The target is ATP synthase subunit delta from Mycoplasmatota.

Target sequence: MRTSNHAKALFELAKEANKIDLIQYQFESFKEELKVMNTWIEMMDSPMLLASEKIKKIDALGYDVLFLSFLKMLTEKNQMHAIFDIFSQWNKRVRTYLKIAHVNIISAKHISKEVETRLQEAIQKTFPHHSVSLHMHVDKHLIGGIKVIYQGQALDRSVARELEELYQML

Starting binder sequence: SDEEIDRIISDFTDELIEVVDEALESGKKTDREVYRELLEVKERYIKEHGLEGDPDVIFILEVLVGVPFPAFIVRRKQQ

Computed backbone of the complex, before any changes:
């Protein structure tokens, strides 16, 4: 809930400023930098570092003032640890705005290109106001069946799900 | 034939969309009721078109049931 509110606020500000593409690029770059900055998030949420020092470290990233201000607000609230969840929520809003529907299909078995092509064409009808981006994945842990994910909503029709439900009833 | 299969898939998809659109317009159906209706359409299409022996087509219909339902949930939240 709170991460969704942060992502919404950033998105609305970026939209008003015509900076959605810029902020998306910078957010992606920041996410990649965090992978090699081992303790950075912990430092930004730590009471052991002065607020002025946190702000200097954020300014050193060199991003647009809108994104830097957002990061400063997060560290001030000790919520930098939620940055990846905020990014996920930000991406959902940007994808809707750009009218791209990302559909993830997880299957127990490899899917032929012919089947994938037919799925792409059929799924497009479900999203007449979007351009569908279909992402096919194989996960043998499903045992059989499929799982479909769209904007964080999932329908799990796997054999593994059925077995799990049976075990819970025992 | 490939053309007949493509038409069956297209008609099936149109019917799933109609189920979802009607449910959104009425606001009277639970998530479970909508999901059950989508499954019933799939079972009817398999039987009426004799698709029991076509595992690739059955798989396609199975996936297509799985798309409109998450889309329905998202669309309802946006209302």
């Amino acid at each position: 809930m709170r991460t969704s509110n942060h992502a919404k606020a950033l998105f609305e500000l970026a939209k008003e400023a015509n900076k959605i593409d810029l902020i998306q690029y910078q957010f992606e770059s920041f996410k990649e930098e965090l992978k090699v900055m081992n303790t950075w998030i912990e430092m930004m949420d730590s009471p052991m570092l002065l607020a002025s020092e946190k702000i200097k470290k954020i300014d050193a990233l060199g991003y647009d003032v809108l994104f830097l201000s957002f990061l400063k607000m997060l560290t001030e609230k000790n919520q930098m640890h939620a940055i990846f969840d905020i990014f996920s929520q930000w991406n959902k809003r940007v994808r809707t705005y750009l009218k791209i529907a990302h559909v993830n299909i997880i299957s127990a078995k490899h899917i032929s290109k012919e089947v994938e092509t037919r799925l792409q064409e059929a799924i497009q009808k479900t999203f007449p106001h979007h351009s569908v981006s279909l992402h096919m994945h194989v996960d043998k842990h499903l045992i059989g069946g499929i799982k479909v994910i769209y904007q964080g909503q999932a329908l799990d029709r796997s054999v593994a799900r059925e077995l799990e439900e049976l075990y819970q009833m025992l | 034939s490939d053309e007949e299969i493509d038409r069956i898939i297209s008609d099936f998809t149109d019917e799933l969309i109609e189920v979802v659109d009607e449910a959104l317009e009425s606001g009277k159906k639970t998530d479970r009721e909508v999901y059950r209706e989508l499954l019933e359409v799939k079972e009817r299409y398999i039987k009426e078109h004799g698709l029991e022996g076509d595992p690739d087509v059955i798989f396609i219909l199975e996936v297509l049931v799985g798309v409109p339902f998450p889309a329905f949930i998202v669309r309802r939240k946006q209302q």

All structures and changes in binding described here are computed predictions, not measurements.

## Candidate 1: position 6

Mutating the binder's aspartate 6 to glutamate leaves predicted binding about level with the starting design, the current lead. Asp6, in helix 1, forms a salt bridge with the target's Arg118, while the longer Glu6 finds no steady partner. That bridge appears dispensable.

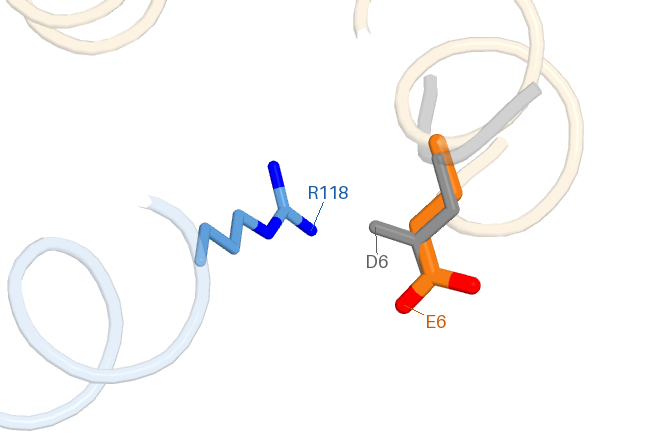
Aspartate 6 to glutamate beside Arg118, with the old side chain gray, the new one orange and target residues blue. Dashes in these pictures mark polar contacts in a single prediction; the discussion ignores those that don't recur across predictions.

## Candidate 2: position 70

With proline 70 to leucine, the complex is predicted to be far tighter than with the current lead. Pro70, in helix 3, rests on the target's Gln153 and Leu155. Leu70 keeps both and also reaches Val148, Ile149, Tyr150 and Ala154. The larger side chain probably buries more of this mostly nonpolar strand surface, and removing proline may also relax the helix. This candidate becomes the lead.

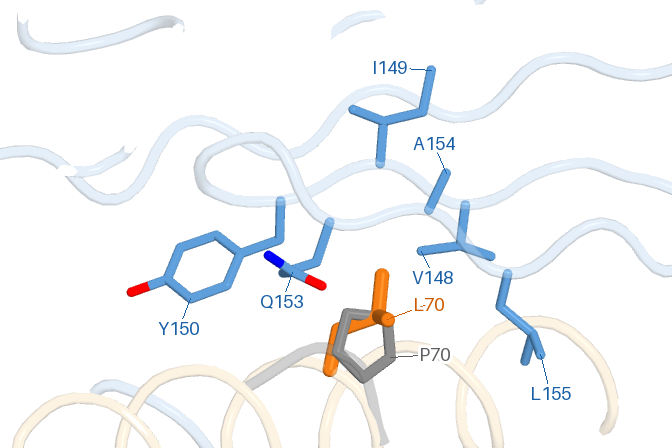
Proline 70 to leucine, with the target's Val148, Ile149, Tyr150, Gln153, Ala154 and Leu155.

## Candidate 3: positions 42 and 62

The predicted outcome for lysine 42 to arginine with glutamate 62 to aspartate is a wash against the current lead. In helix 2, Arg42 keeps a positive charge near the target's Arg157. In helix 3, Glu62 lies against the target's Ile146 and forms a salt bridge with Arg157, but the shorter Asp62 only grazes them. Neither mutation is kept.

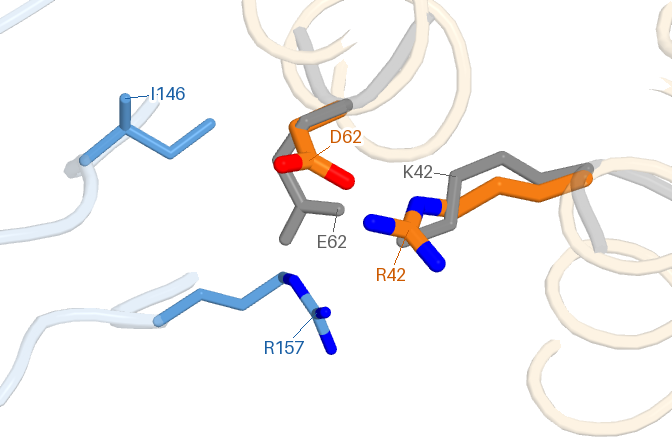
Glutamate 62 to aspartate and lysine 42 to arginine, near the target's Ile146 and Arg157.

## Candidate 4: positions 17 and 66

Isoleucine 17 to threonine with glycine 66 to tryptophan gives weaker predicted binding than the current lead. Ile17 sits against the target's Lys125 and Thr126, whereas Thr17 just brushes Lys125. Trp66 adds bulk against the target's Ile146, Leu155 and Arg157, while the binder's Tyr35 loses Leu155. Lost packing, crowding or both could be responsible, and the pair is dropped.

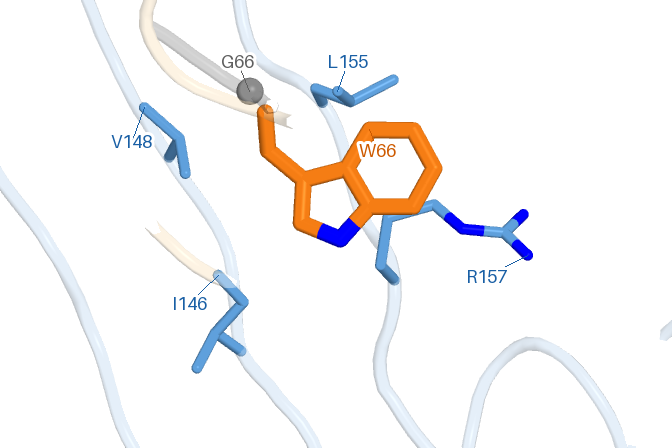
Glycine 66 to tryptophan, with the target's Ile146, Val148, Leu155 and Arg157.

## Candidate 5: position 36

The modelled complex bearing arginine 36 to phenylalanine is likely no different in strength from that of the current lead. Neither side chain at this helix 2 position holds a steady contact with the target, so the new ring has little to offer the interface.

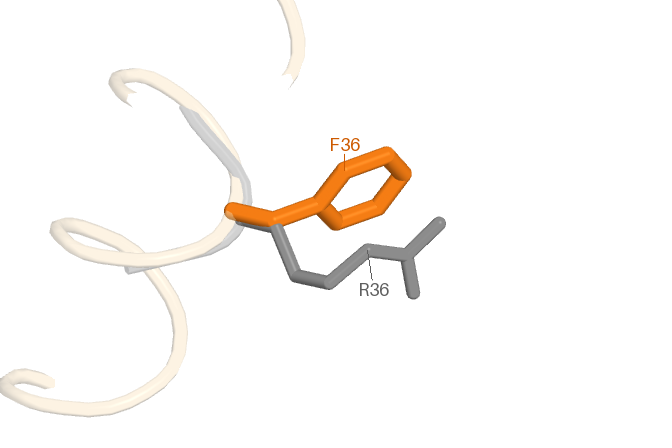
Arginine 36 to phenylalanine, with no target residue close enough to draw.

## Candidate 6: positions 63 and 70

For valine 63 to phenylalanine with leucine 70 to valine, the predicted outcome is a large loss against the current lead. Val63 fits against the target's Ile105, Leu119 and Ile146, and Phe63 extends to Ile111 and Met136 as well. Val70 gives up the target's Ile149 and Ala154. The ring may be too bulky or the valine too short, but their effects cannot be separated. Both are discarded.

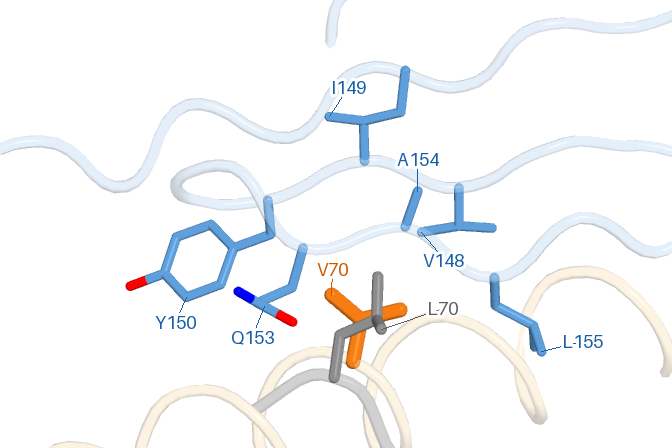
Leucine 70 to valine, with the target's Val148, Ile149, Tyr150, Gln153, Ala154 and Leu155.

## Candidate 7: position 62

Glutamate 62 to glutamine comes out about even with the current lead in predicted binding. Gln62 still lies against the target's Ile146 but, being neutral, cannot form the salt bridge with Arg157. As in candidate 3, the charge pair seems to add little.

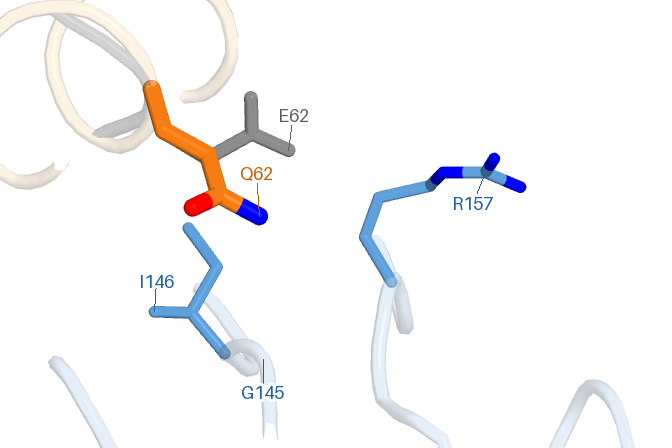
Glutamate 62 to glutamine, near the target's Gly145, Ile146 and Arg157.

## Candidate 8: position 62

With glutamate 62 to tryptophan, the complex is expected to be about as tight as with the current lead. The ring lies against the target's Ile146 and Arg157, replacing the salt bridge, while the binder's Tyr35 loses its hydrogen bond to Arg157. Position 62 appears to tolerate very different side chains, and glutamate stays.

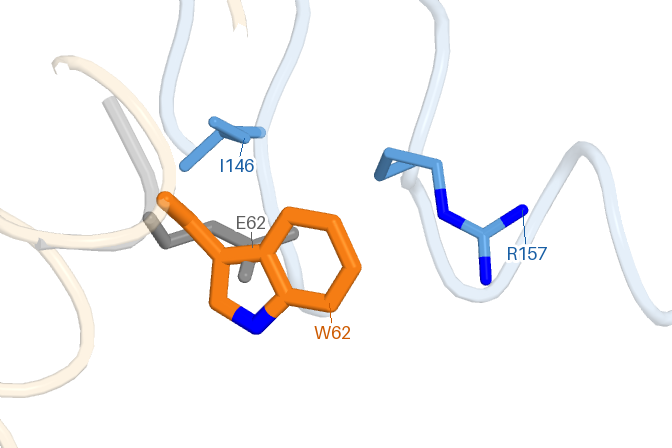
Glutamate 62 to tryptophan, beside the target's Ile146 and Arg157.

## Candidate 9: position 69

The predicted outcome for phenylalanine 69 to valine is a loss relative to the current lead. Phe69, in helix 3, leans on the target's Leu155, while Val69 makes no lasting contact. The shorter side chain probably leaves that nonpolar surface less covered, so phenylalanine stays.

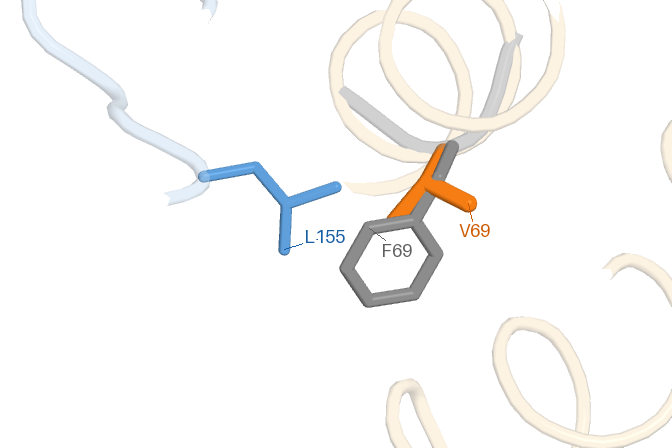
Phenylalanine 69 to valine, near the target's Leu155.

## Candidate 10: positions 2 and 42

Aspartate 2 to glutamate with lysine 42 to arginine is predicted to bind much like the current lead. At the start of helix 1, Glu2 loses the salt bridge to the target's Arg118 and remains near the like-charged Glu114. Arg42 this time sits clear of the target's Arg157. These changes may be minor or may cancel, and neither is kept.

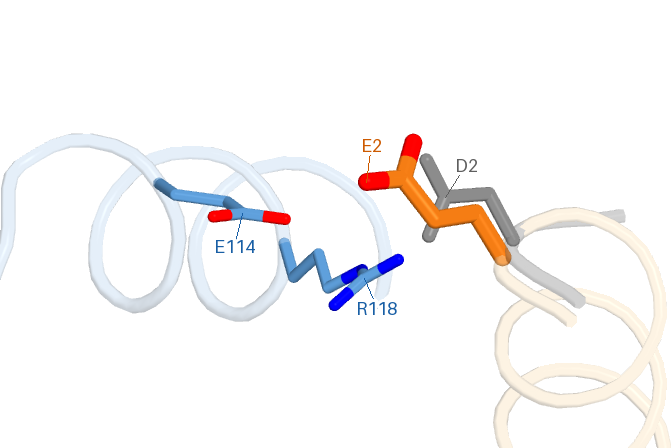
Aspartate 2 to glutamate, with the target's Glu114 and Arg118.

## Candidate 11: positions 63 and 78

The complex bearing valine 63 to histidine and glutamine 78 to serine is predicted to be looser than with the current lead. His63 keeps the target's Ile105 and Ile146 but loses Leu119. Ser78 gives up only a faint touch on the target's Gln151. A polar ring among nonpolar residues is the likelier cause, though it is not tested alone. The pair is dropped.

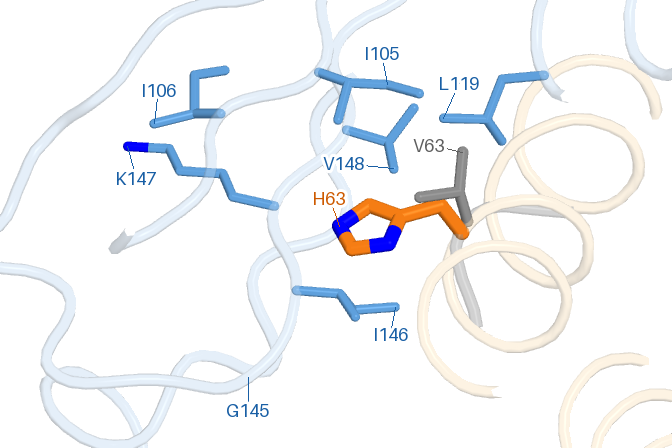
Valine 63 to histidine, with nearby target residues including Ile105, Leu119 and Ile146.

## Candidate 12: position 35

For tyrosine 35 to tryptophan, the computed outcome is a wash against the current lead. Tyr35, in helix 2, touches the target's Leu155 and hydrogen bonds to Arg157. Trp35 lies against both without that bond, so extra ring contact may make up for it. Tyrosine stays.

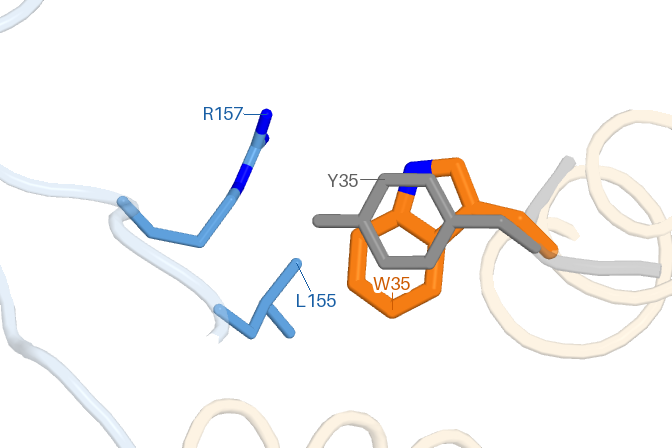
Tyrosine 35 to tryptophan, beside the target's Leu155 and Arg157.

## Candidate 13: position 70

Leucine 70 to alanine lowers predicted binding relative to the current lead. Leucine's broad contact with the target's strands shrinks to a slight touch on Tyr150. Since alanine suits a helix well, this suggests that leucine's advantage involves packing and goes beyond simply replacing proline. Leucine stays.

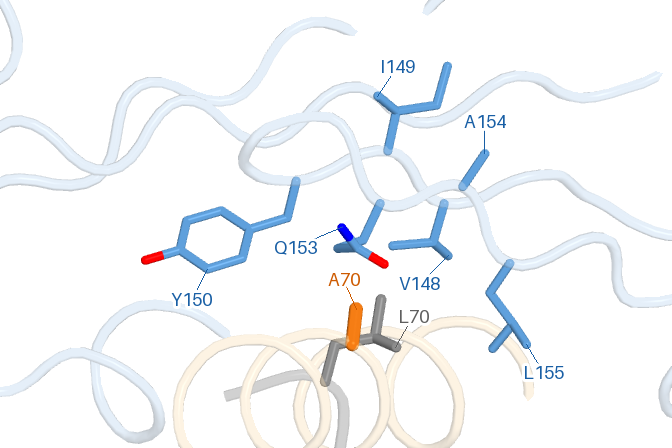
Leucine 70 to alanine, with the target's Val148, Ile149, Tyr150, Gln153, Ala154 and Leu155.

## Candidate 14: positions 41 and 68

With valine 41 to isoleucine and proline 68 to alanine, the complex is predicted to be tighter than with the current lead. Position 41 has no steady target contact before or after, and both Pro68 and Ala68 only skim the target's Thr126. The binder's Lys42 no longer sits near the target's Arg157, but the contacts offer no clear explanation. Ile41 might improve internal packing, or Ala68 might steady helix 3. Both mutations pass into the new lead.

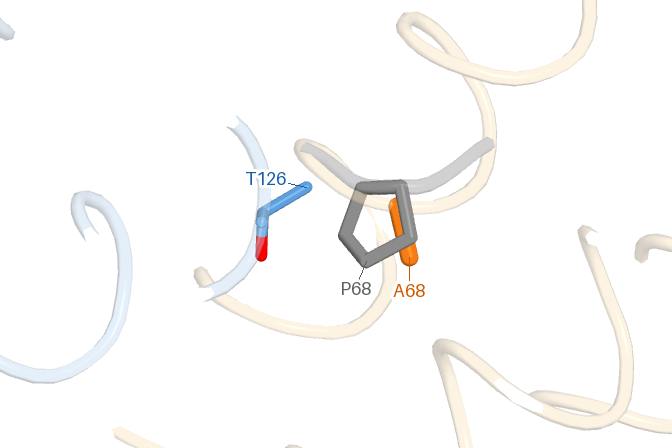
Proline 68 to alanine, near the target's Thr126.

## Candidate 15: positions 64 and 69

The predicted outcome for leucine 64 to histidine with phenylalanine 69 to leucine is a large loss against the current lead. Leu64 nestles against the target's Leu119 and Ala122. His64 trades Leu119 for Ile123 and a hydrogen bond to Thr126, while the binder's Val67 loses Thr126. Leu69 still reaches the target's Leu155, but the binder's Leu70 no longer does. Either mutation could be disturbing the packing of helix 3, and both are discarded.

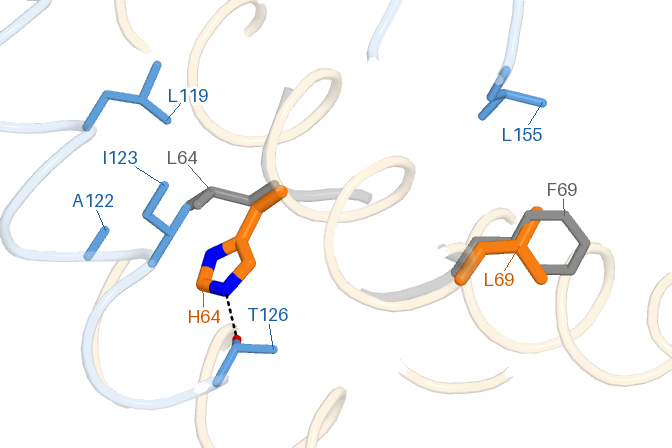
Leucine 64 to histidine and phenylalanine 69 to leucine, with the target's Leu119, Ala122, Ile123, Thr126 and Leu155.

## Candidate 16: position 56

Aspartate 56 to serine is predicted to match the current lead. Asp56, in helix 3, rests against the target's Val115, which the smaller Ser56 hardly reaches. This contact seems to contribute little, and aspartate stays.

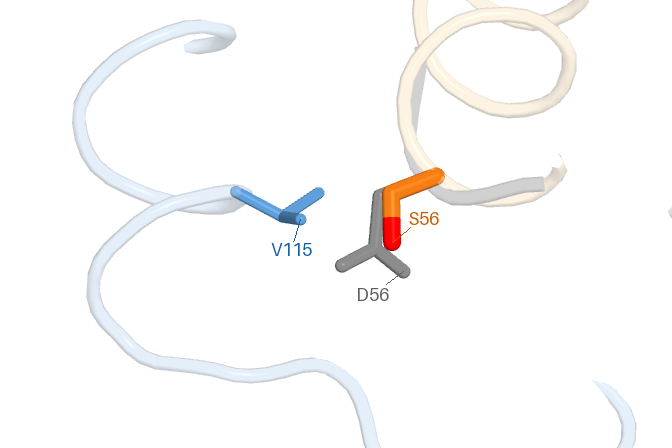
Aspartate 56 to serine, beside the target's Val115.

## Candidate 17: position 64

The complex bearing leucine 64 to tyrosine is expected to be looser than with the current lead. Like histidine, Tyr64 leaves the target's Leu119, contacts Ala122 and Ile123, and hydrogen bonds to Thr126. The binder's Ile17 and Val67 both lose Thr126. The new bond apparently does not repay the lost packing, so leucine stays.

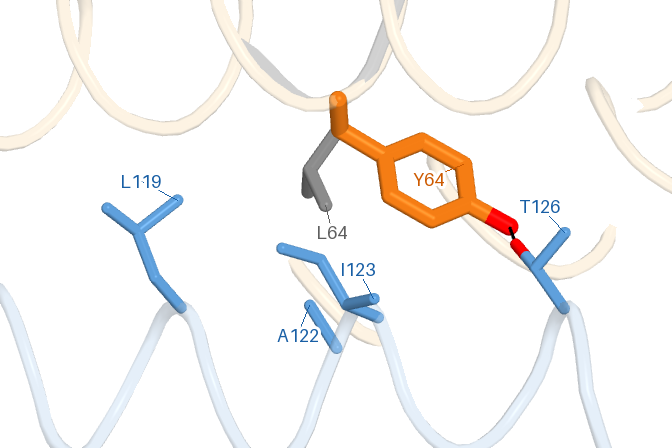
Leucine 64 to tyrosine, with the target's Leu119, Ala122, Ile123 and Thr126.

## The resulting design

Candidate 14 is the best design overall, with predicted binding far better than the start and a confidently modelled interface. It carries proline 70 to leucine, valine 41 to isoleucine and proline 68 to alanine.

Final binder sequence: SDEEIDRIISDFTDELIEVVDEALESGKKTDREVYRELLEIKERYIKEHGLEGDPDVIFILEVLVGVAFLAFIVRRKQQ

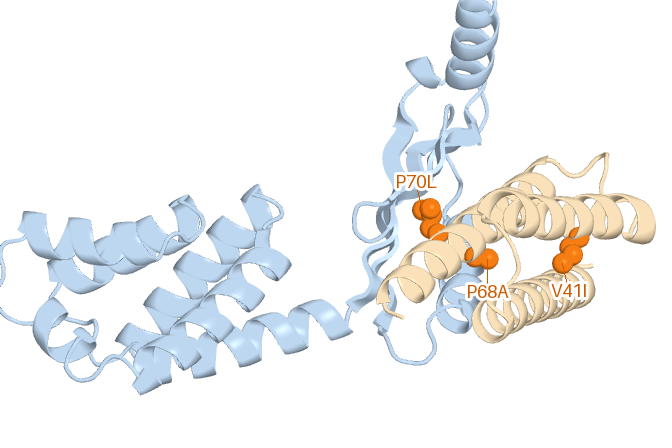
The final complex, with the target pale blue, the binder pale orange and the side chains that differ from the start as orange spheres.

## What this target wants

The predictions favor well-fitted nonpolar side chains along the binder's helix 3. Leucine suits position 70, spanning the target's Val148 to Tyr150 and Gln153 to Leu155, and position 69 does better with phenylalanine than valine beside Leu155. Aliphatic residues are preferred near the target's Leu119: leucine at 64 and, on evidence from paired mutations only, valine at 63. The binder's Phe59, Ile60 and Val67 extend this nonpolar face but are untested. Ile41 and Ala68 are favored as a pair.

Polar contacts appear more negotiable. The binder's salt bridges from positions 2, 6 and 62, and the hydrogen bond from Tyr35, can each be lost with little predicted change. Helix 1 also grips the target's Lys125 through Ser10, Thr13, Asp14 and Ile17, though the value of those contacts is not isolated.

The predictions argue against shrinking position 70, placing valine at 69 or putting polar rings at 64, and they suggest caution with rings at 63. New contacts or hydrogen bonds do not appear to help when they displace close nonpolar packing.